# Fitting an antibody to the tail and helices of VF_1649

How does one binding site hold both a loop and a helical surface? The loop exposes backbone groups that need hydrogen-bond partners, while the helices present greasy side chains mixed with charges. That is the problem posed by UPF0352 protein VF_1649 from Aliivibrio fischeri.

Here is our target: MAITSKYSNKQIEQMLTEMVDVLDKHRAPADLSLMLVGNIATNVLNQEVPAEQRQIIAEKFAQALLSSLDKPKTH

And here is our starting antibody Fv: VH: EVQLVESGAEVKKPGSSVKVSCKASGDSLNFGDVSWVRQAPGQGLEWMGGIFPLLGTTNYAQKFQGRVTITADESTSTAYMELSSLRSEDTAVYYCARDELYKTGSRIYYLENAVWGQGTTVTVSS VL: QSALTQPASVSGSLGQSVTISCTGSSSDVGGYDSVSWYQQHPGKAPNLMIYDTKRLSGVSNRFSGSKSGNTASLTISGLQAEDEADYYCSSEAESSPEVFGGGTKLTVL

Predicted complex (target, then binder):
């Protein structure tokens, strides 16, 4: 369940689609898209995570991002 | 391909505890919830609880409140489920499962329990 | 504990169609887009097949999900021997973040 069922799957799908639609509408290339998403993530961490926990939570976020990437083919 | 690899089978005495691990092969426990689901012999699937690993947020089925503890270790990409005060009726296969996001074209879908571990058999016998 | 009711078993002959029902209260099934279906072969972990009435990529088009009122349905057409398995529905419920139906054993005759 989405974040231990605090949010419905439909809610998550809708919000993610709307966020991606903004990038698609403006045909944002990779550099602009990553700059925008990176700044949003940083702002959420600075506003919503207590200062003492920011480094630890940011490291977990970075690890989750790295592990979510498709791996290069080894051919 | 993502795989969830669970720890090996366990034989336990009544009143003891068991802790099952669930490691994401080549992946972190990242942005999706991890659930624990058990299946007694010849019985159906029973949701025990789940965790959002990034923040450690948990939710437990009422039946298991007070006996189950679910944790995650981001440094090892591993989730854990600990069940205490074991009884013979706790004999079951214990699965972990992970939610995933799936993008196809312009749409994003939330897949509940998209990837499953192989299951850990826990036998509680006197 | 199951707030979702499934028949204990269904059967069908090769090439026929079967439908497996999953019935709950309006709060459990009231947005069919939240009902998932899993296939489980003996000795194996469950496998997600249908999410939110849609087929997962790579699942045969012989499988389809639908809804009517408080009942979600899994229909399997053109039955094949490998379809013989246990099938579970799941949904969010008011009392629990996730509940599974009791499961349905499909026998292919």
């Amino acid at each position: 369940m989405a974040i231990t069922s605090k949010y419905s799957n439909k809610q998550i799908e809708q919000m993610l689609t709307e966020m991606v639609d903004v990038l698609d509408k403006h045909r944002a290339p990779a550099d602009l898209s990553l700059m925008l998403v990176g700044n949003i993530a940083t702002n959420v961490l600075n506003q919503e995570v207590p200062a003492e926990q920011r480094q630890i939570i940011a490291e977990k976020f970075a690890q989750a991002l790295l592990s979510s990437l498709d791996k290069p083919k080894t051919h | 391909e993502v795989q969830l690899v669970e720890s090996g089978a366990e034989v336990k005495k009544p009143g003891s505890s068991v802790k099952v691990s669930c490691k994401a092969s080549g992946d972190s426990l990242n942005f999706g919830d991890v659930s624990w689901v058990r299946q007694a012999p010849g019985q159906g699937l029973e949701w025990m609880g789940g965790i959002f690993p990034l923040l450690g947020t948990t939710n437990y089925a009422q039946k298991f409140q007070g006996r189950v503890t679910i944790t995650a270790d981001e440094s090892t990409s591993t989730a854990y489920m600990e069940l205490s005060s074991l009884r013979s009726e706790d004999t079951a296969v214990y699965y972990c499962a992970r939610d995933e996001l799936y993008k196809t074209g312009s749409r994003i879908y939330y897949l509940e329990n998209a990837v499953w571990g192989q299951g850990t058999t826990v036998t509680v016998s006197s | 504990q199951s707030a979702l009711t499934q028949p204990a078993s269904v059967s069908g002959s090769l090439g026929q169609s079967v439908t497996i029902s999953c019935t709950g209260s309006s709060s459990d099934v009231g947005g069919y887009d939240s009902v998932s279906w899993y296939q489980q072969h003996p000795g194996k972990a469950p496998n997600l097949m249908i999410y939110d009435t849609k087929r997962l990529s790579g699942v045969s088009n012989r499988f389809s999900g639908s809804k009517s009122g408080n009942t979600a349905s899994l229909t399997i057409s053109g039955l094949q021997a490998e379809d013989e398995a246990d099938y579970y529905c799941s949904s969010e419920a008011e009392s629990s973040p996730e509940v599974f139906g009791g499961g349905t054993k499909l026998t292919v005759l």

Numbering runs sequentially along each chain, and I label the antibody's residues heavy-chain or light-chain. Every structure and every shift in binding comes from computation, with nothing measured. Each variant is made from the best design so far, the incumbent, and compared with it.

## The N-terminal tail and its neighboring helices

If the antibody is given heavy-chain D33E and E112S, it is predicted to bind the target worse. Heavy-chain D33 hydrogen-bonds to the backbone of target I3 and T4, while heavy-chain E112 lies against target M1 and N9. Glutamate's extra carbon might spoil that backbone grip, but the variant has no reliable model. We keep the starting design.

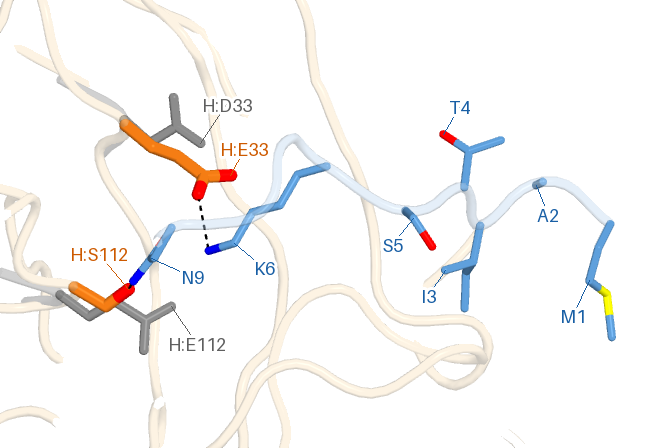
Heavy-chain D33E and E112S beside target M1 through K6 and N9, with old side chains gray, new ones orange and target residues blue. Here and below, any dashes link polar atoms that lie close in one sampled model; some don't hold up in repeat predictions, and the text doesn't count them.

Under heavy-chain D27L and Y110K, predicted binding is worse. Heavy-chain D27 only grazes target S67, whereas heavy-chain Y110 nestles among target M1, A2, N9, I12 and E13. A thin, charged lysine seems a poor substitute for that broad ring, though we cannot place the new side chains with confidence. We keep neither edit.

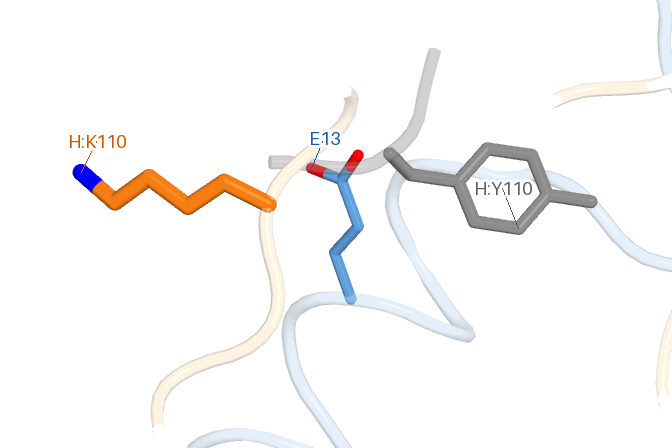
Heavy-chain Y110K near target E13, with the old antibody laid onto the new pose.

Benchmarked against the incumbent, the variant with heavy-chain I108V and light-chain P97Q ranks lower for predicted binding. The original isoleucine touches target L16 and V20, and the proline touches target M1 and S5. Losing proline's rigidity could loosen its loop, but without a dependable structure that remains a guess. The incumbent stays.

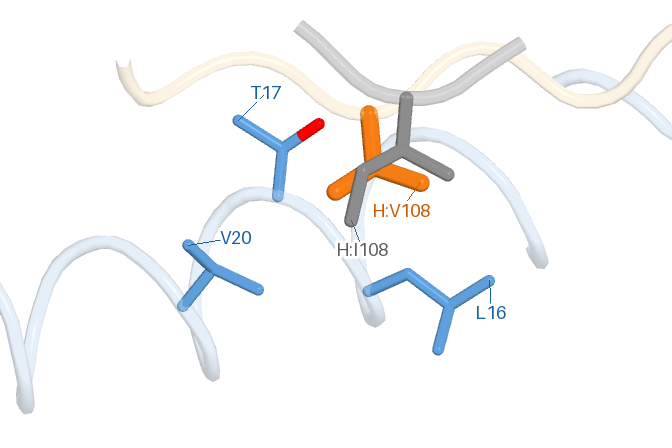
Heavy-chain I108V beside target L16, T17 and V20.

Give the antibody heavy-chain N30L and K103W, and it is expected to bind about the same. Both original residues skim the target. Now leucine rests on target K60 and A64, and tryptophan on target V20. Extra hydrophobic contact at these edges apparently buys little, so we leave both behind.

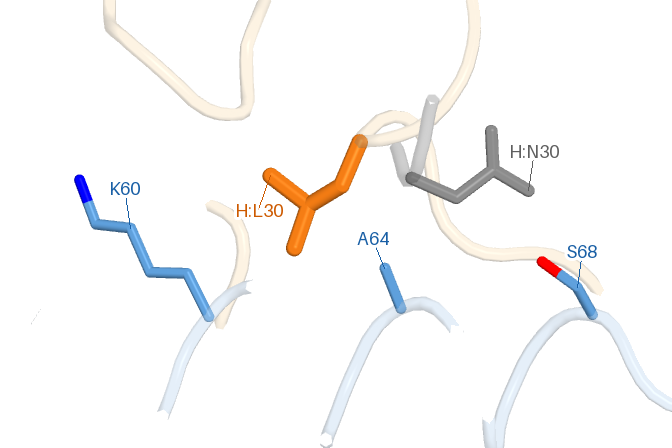
Heavy-chain N30L beside target K60, A64 and S68.

Under heavy-chain D33V and light-chain D52W, binding is expected to be worse. Valine cannot reproduce aspartate's hydrogen bonds to the target's tail, and tryptophan cannot keep the salt bridge to target K10. Either loss could matter, and the new geometry is uncertain. Both aspartates stay.

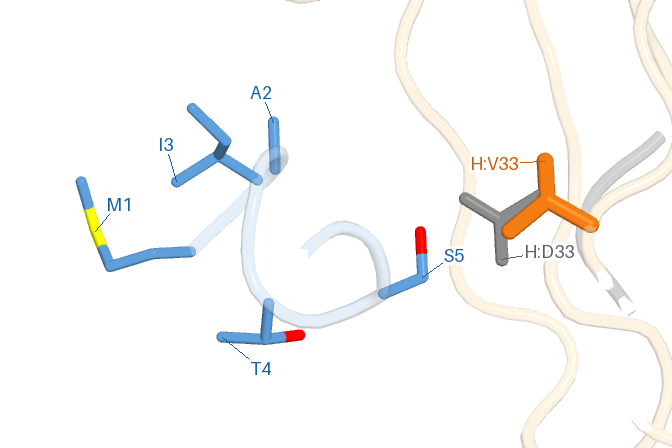
Heavy-chain D33V beside target M1 through S5.

Set against the incumbent, the heavy-chain N30G and E112S variant ranks higher for predicted binding. The glycine makes only glancing contact, as asparagine did. Where glutamate leaned on target M1 and N9, serine hydrogen-bonds to N9, which also gains hydrogen bonds with heavy-chain Y110 and light-chain E92. A small hydroxyl may let this polar cluster settle, though glycine could contribute too.

We carry both edits forward. Since the serine fares well in this pairing, our earlier loss points more toward heavy-chain D33E.

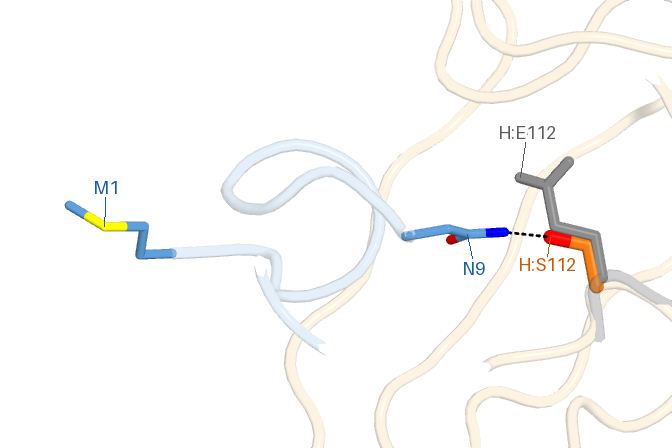
Heavy-chain E112S beside target M1 and N9.

## Along the helical faces

If we introduce heavy-chain K103R and R107K, binding is predicted to stay about the same. Neither original residue holds a steady contact. The new arginine forms a salt bridge with target D24, and the lysine brushes target T17. Pairing exposed charges may barely repay the cost of displacing their water. We keep the incumbent.

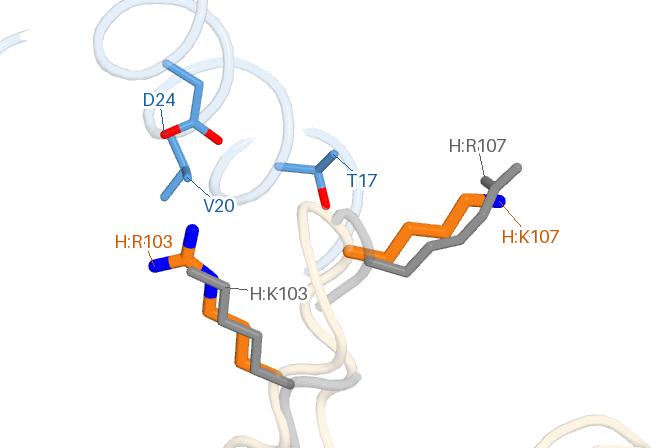
Heavy-chain K103R and R107K near target T17, V20 and D24.

Under heavy-chain D27E and F31L, predicted binding is essentially unaffected. Glutamate turns a faint contact with target Q63 into a hydrogen bond. Leucine keeps phenylalanine's contacts with target F61 and A64 but loses target L65. The changes may offset each other, or both may be minor, and neither is retained.

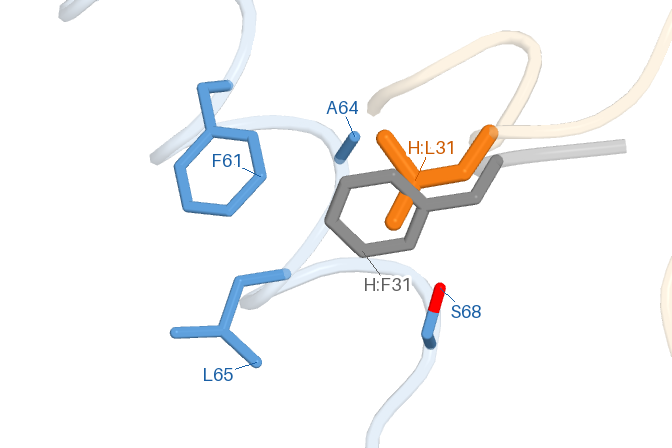
Heavy-chain F31L beside target F61, A64, L65 and S68.

Compared with the incumbent, the heavy-chain S28G and K103R variant ranks slightly higher for predicted binding. Glycine gives up serine's hydrogen bond to the backbone of target A64, while the backbone of heavy-chain D27 gains one to target S67. The arginine only skims target V20 and D24 this time. Added loop flexibility may help, but the contacts offer no clear explanation. Both edits join the incumbent.

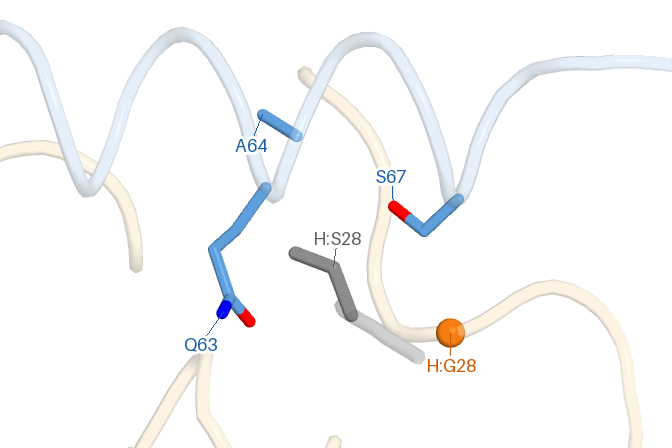
Heavy-chain S28G beside target Q63, A64 and S67.

## From the tail into the first helix

With heavy-chain D33R and F52I, the antibody is predicted to bind worse. Aspartate's hydrogen bonds to target I3 and T4 disappear, along with phenylalanine's contact with I3. The pose shifts, putting isoleucine against target Y7 and arginine beside the like charge of target K6. Lost anchoring and repulsion are both plausible causes, and we discard the pair.

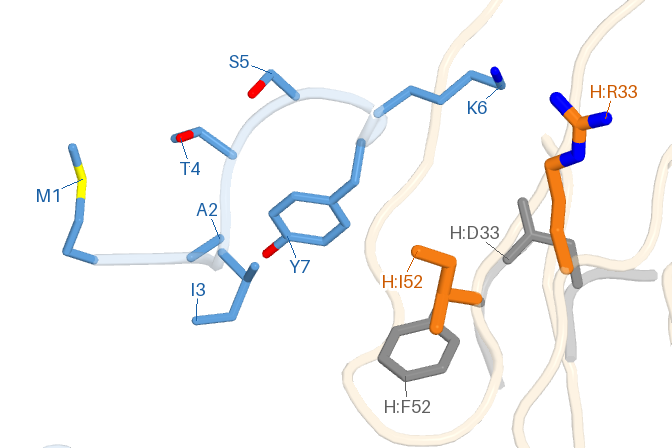
Heavy-chain D33R and F52I beside target M1 through Y7.

Under heavy-chain S106G and light-chain D33G, computed binding hardly changes. Notice that this aspartate belongs to the light chain. It only brushes target K10, as does its replacement, while the serine's faint contact with target T17 vanishes. Neither side chain seems to bear much load here, and the incumbent stands.

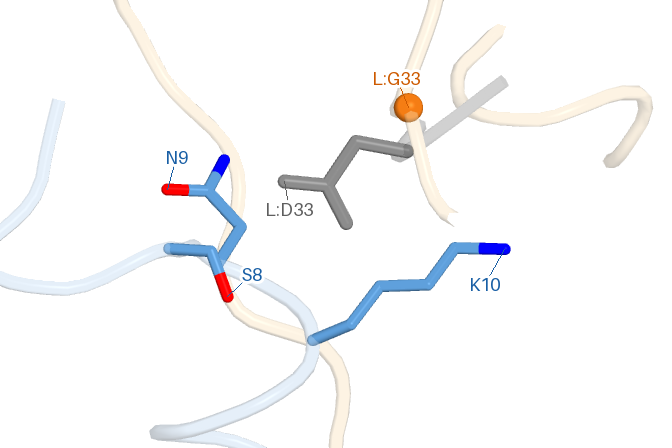
Light-chain D33G near target S8, N9 and K10.

Benchmarked against the incumbent, the heavy-chain G32L and I108V variant ranks higher for predicted binding. Valine keeps isoleucine's contact with target L16 and adds target T17, to which its backbone also hydrogen-bonds. Perhaps the shorter side chain lets the loop sit closer. The leucine, like the glycine before it, has no lasting target contact, so any effect is probably indirect.

We adopt both. Remember that this valine also appeared in a losing variant, so its partner edit or the surrounding sequence evidently matters.

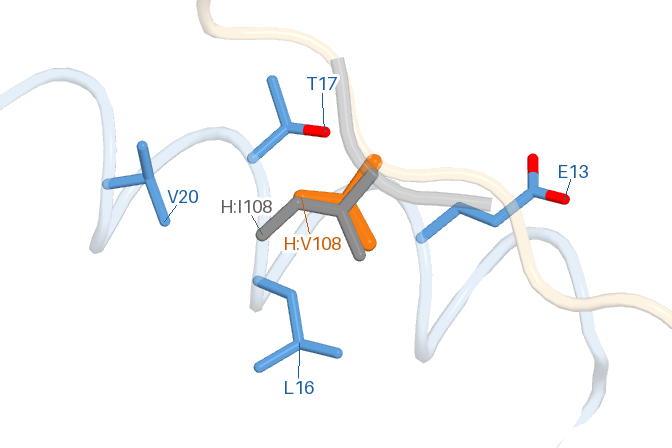
Heavy-chain I108V beside target E13, L16, T17 and V20.

If the antibody receives heavy-chain N59H and S106N, it is predicted to bind worse, though with some doubt. Histidine still touches target T4 but loses asparagine's hydrogen bond to its backbone. Replacing serine likewise removes a hydrogen bond to target D24. Polarity alone seems insufficient without matching reach and direction, so we keep the incumbent.

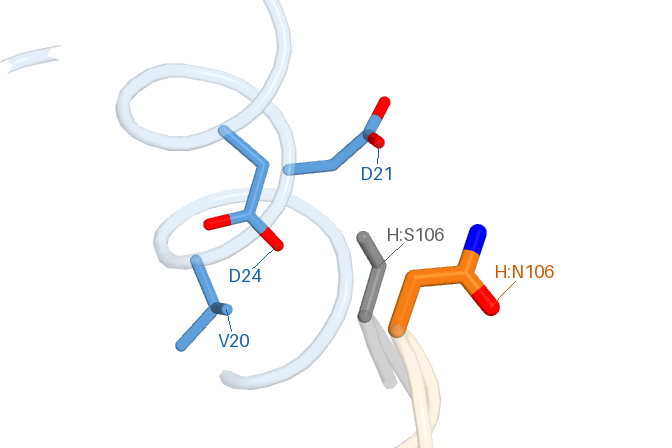
Heavy-chain S106N near target V20, D21 and D24.

## The C-terminal helix and the cradle around the tail

Under heavy-chain F31Y and light-chain E92Q, modelled binding is worse. Tyrosine preserves phenylalanine's packing and adds hydrogen bonds to the backbone of target F61 and L65. Glutamine trades contacts with target M1 and S8 for a hydrogen bond to the backbone of target Y7, and heavy-chain L55 loses target I57. The new bonds may not repay lost packing or the burial of a hydroxyl in a greasy patch. We take neither edit.

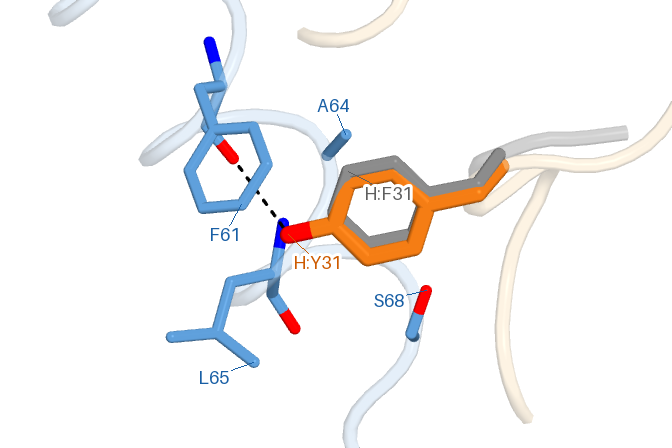
Heavy-chain F31Y beside target F61, A64, L65 and S68.

Next to the incumbent, the heavy-chain D33M and S112L variant ranks far lower for predicted binding. Methionine finds no stable contact where aspartate held the tail, and leucine touches target N9 without serine's hydrogen bond. Heavy-chain F52 also loses target I3, and heavy-chain N59 its bond to target T4. Hydrophobic replacements seem to undo the network that positions the tail, so both are dropped.

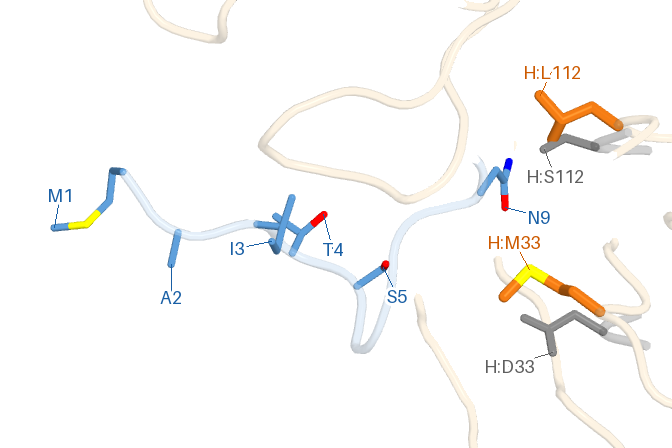
Heavy-chain D33M and S112L beside target M1 through S5 and N9.

Given heavy-chain F52M and Y110H, the antibody is expected to bind far worse. Methionine loses phenylalanine's hold on target I3. Histidine still engages target N9 and E13, but lacks tyrosine's contacts with target M1, A2 and I12. The pose moves, and heavy-chain D33 loses its hydrogen bonds to the tail. That suggests one or both original rings help seat the tail, and we retain them.

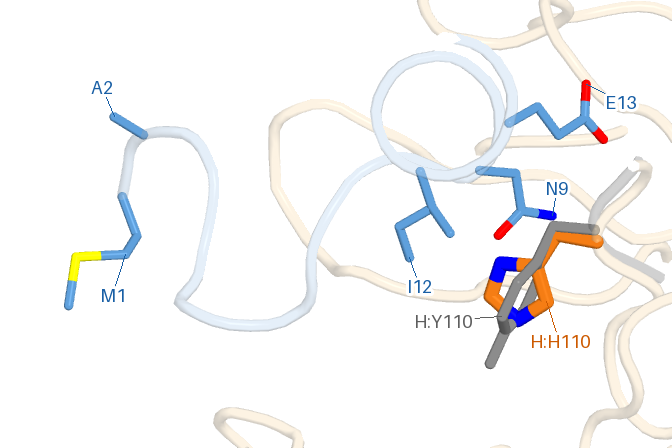
Heavy-chain Y110H beside target M1, A2, N9, I12 and E13.

## The whole interface

Our overall best design carries heavy-chain S28G, N30G, G32L, K103R, I108V and E112S, with the light chain unchanged. It is predicted to bind far better than the start, and its modelled interface is moderately confident.

Here is its sequence: VH: EVQLVESGAEVKKPGSSVKVSCKASGDGLGFLDVSWVRQAPGQGLEWMGGIFPLLGTTNYAQKFQGRVTITADESTSTAYMELSSLRSEDTAVYYCARDELYRTGSRVYYLSNAVWGQGTTVTVSS VL: QSALTQPASVSGSLGQSVTISCTGSSSDVGGYDSVSWYQQHPGKAPNLMIYDTKRLSGVSNRFSGSKSGNTASLTISGLQAEDEADYYCSSEAESSPEVFGGGTKLTVL

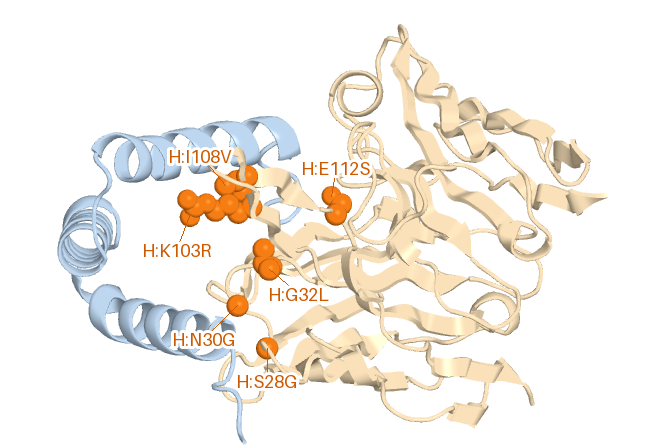
The whole final complex, with the target pale blue, the antibody pale orange and side chains that differ from the start as orange spheres.

So what does this target want? At the tail, the predictions favor precise hydrogen bonding supported by aromatic packing. That means a short carboxylate at heavy-chain 33 for the backbone of target I3 and T4, phenylalanine at heavy-chain 52, and probably asparagine at heavy-chain 59. Tyrosine at heavy-chain 110 spans tail and helix, while a small hydroxyl at heavy-chain 112 meets target N9.

Along the helices, the favored design puts nonpolar heavy-chain F31 against target F61, A64 and L65, and compact heavy-chain V108 against target L16 and T17. Heavy-chain R103 and S106 meet target D24, light-chain D52 pairs with target K10, and glycines at heavy-chain 28 and 30 line the edge.

Because the edits come in pairs, these individual preferences remain inferences. Still, the predictions argue against replacing the aspartate that holds the tail, shrinking the rings around it, or giving up established packing just to add hydrogen bonds.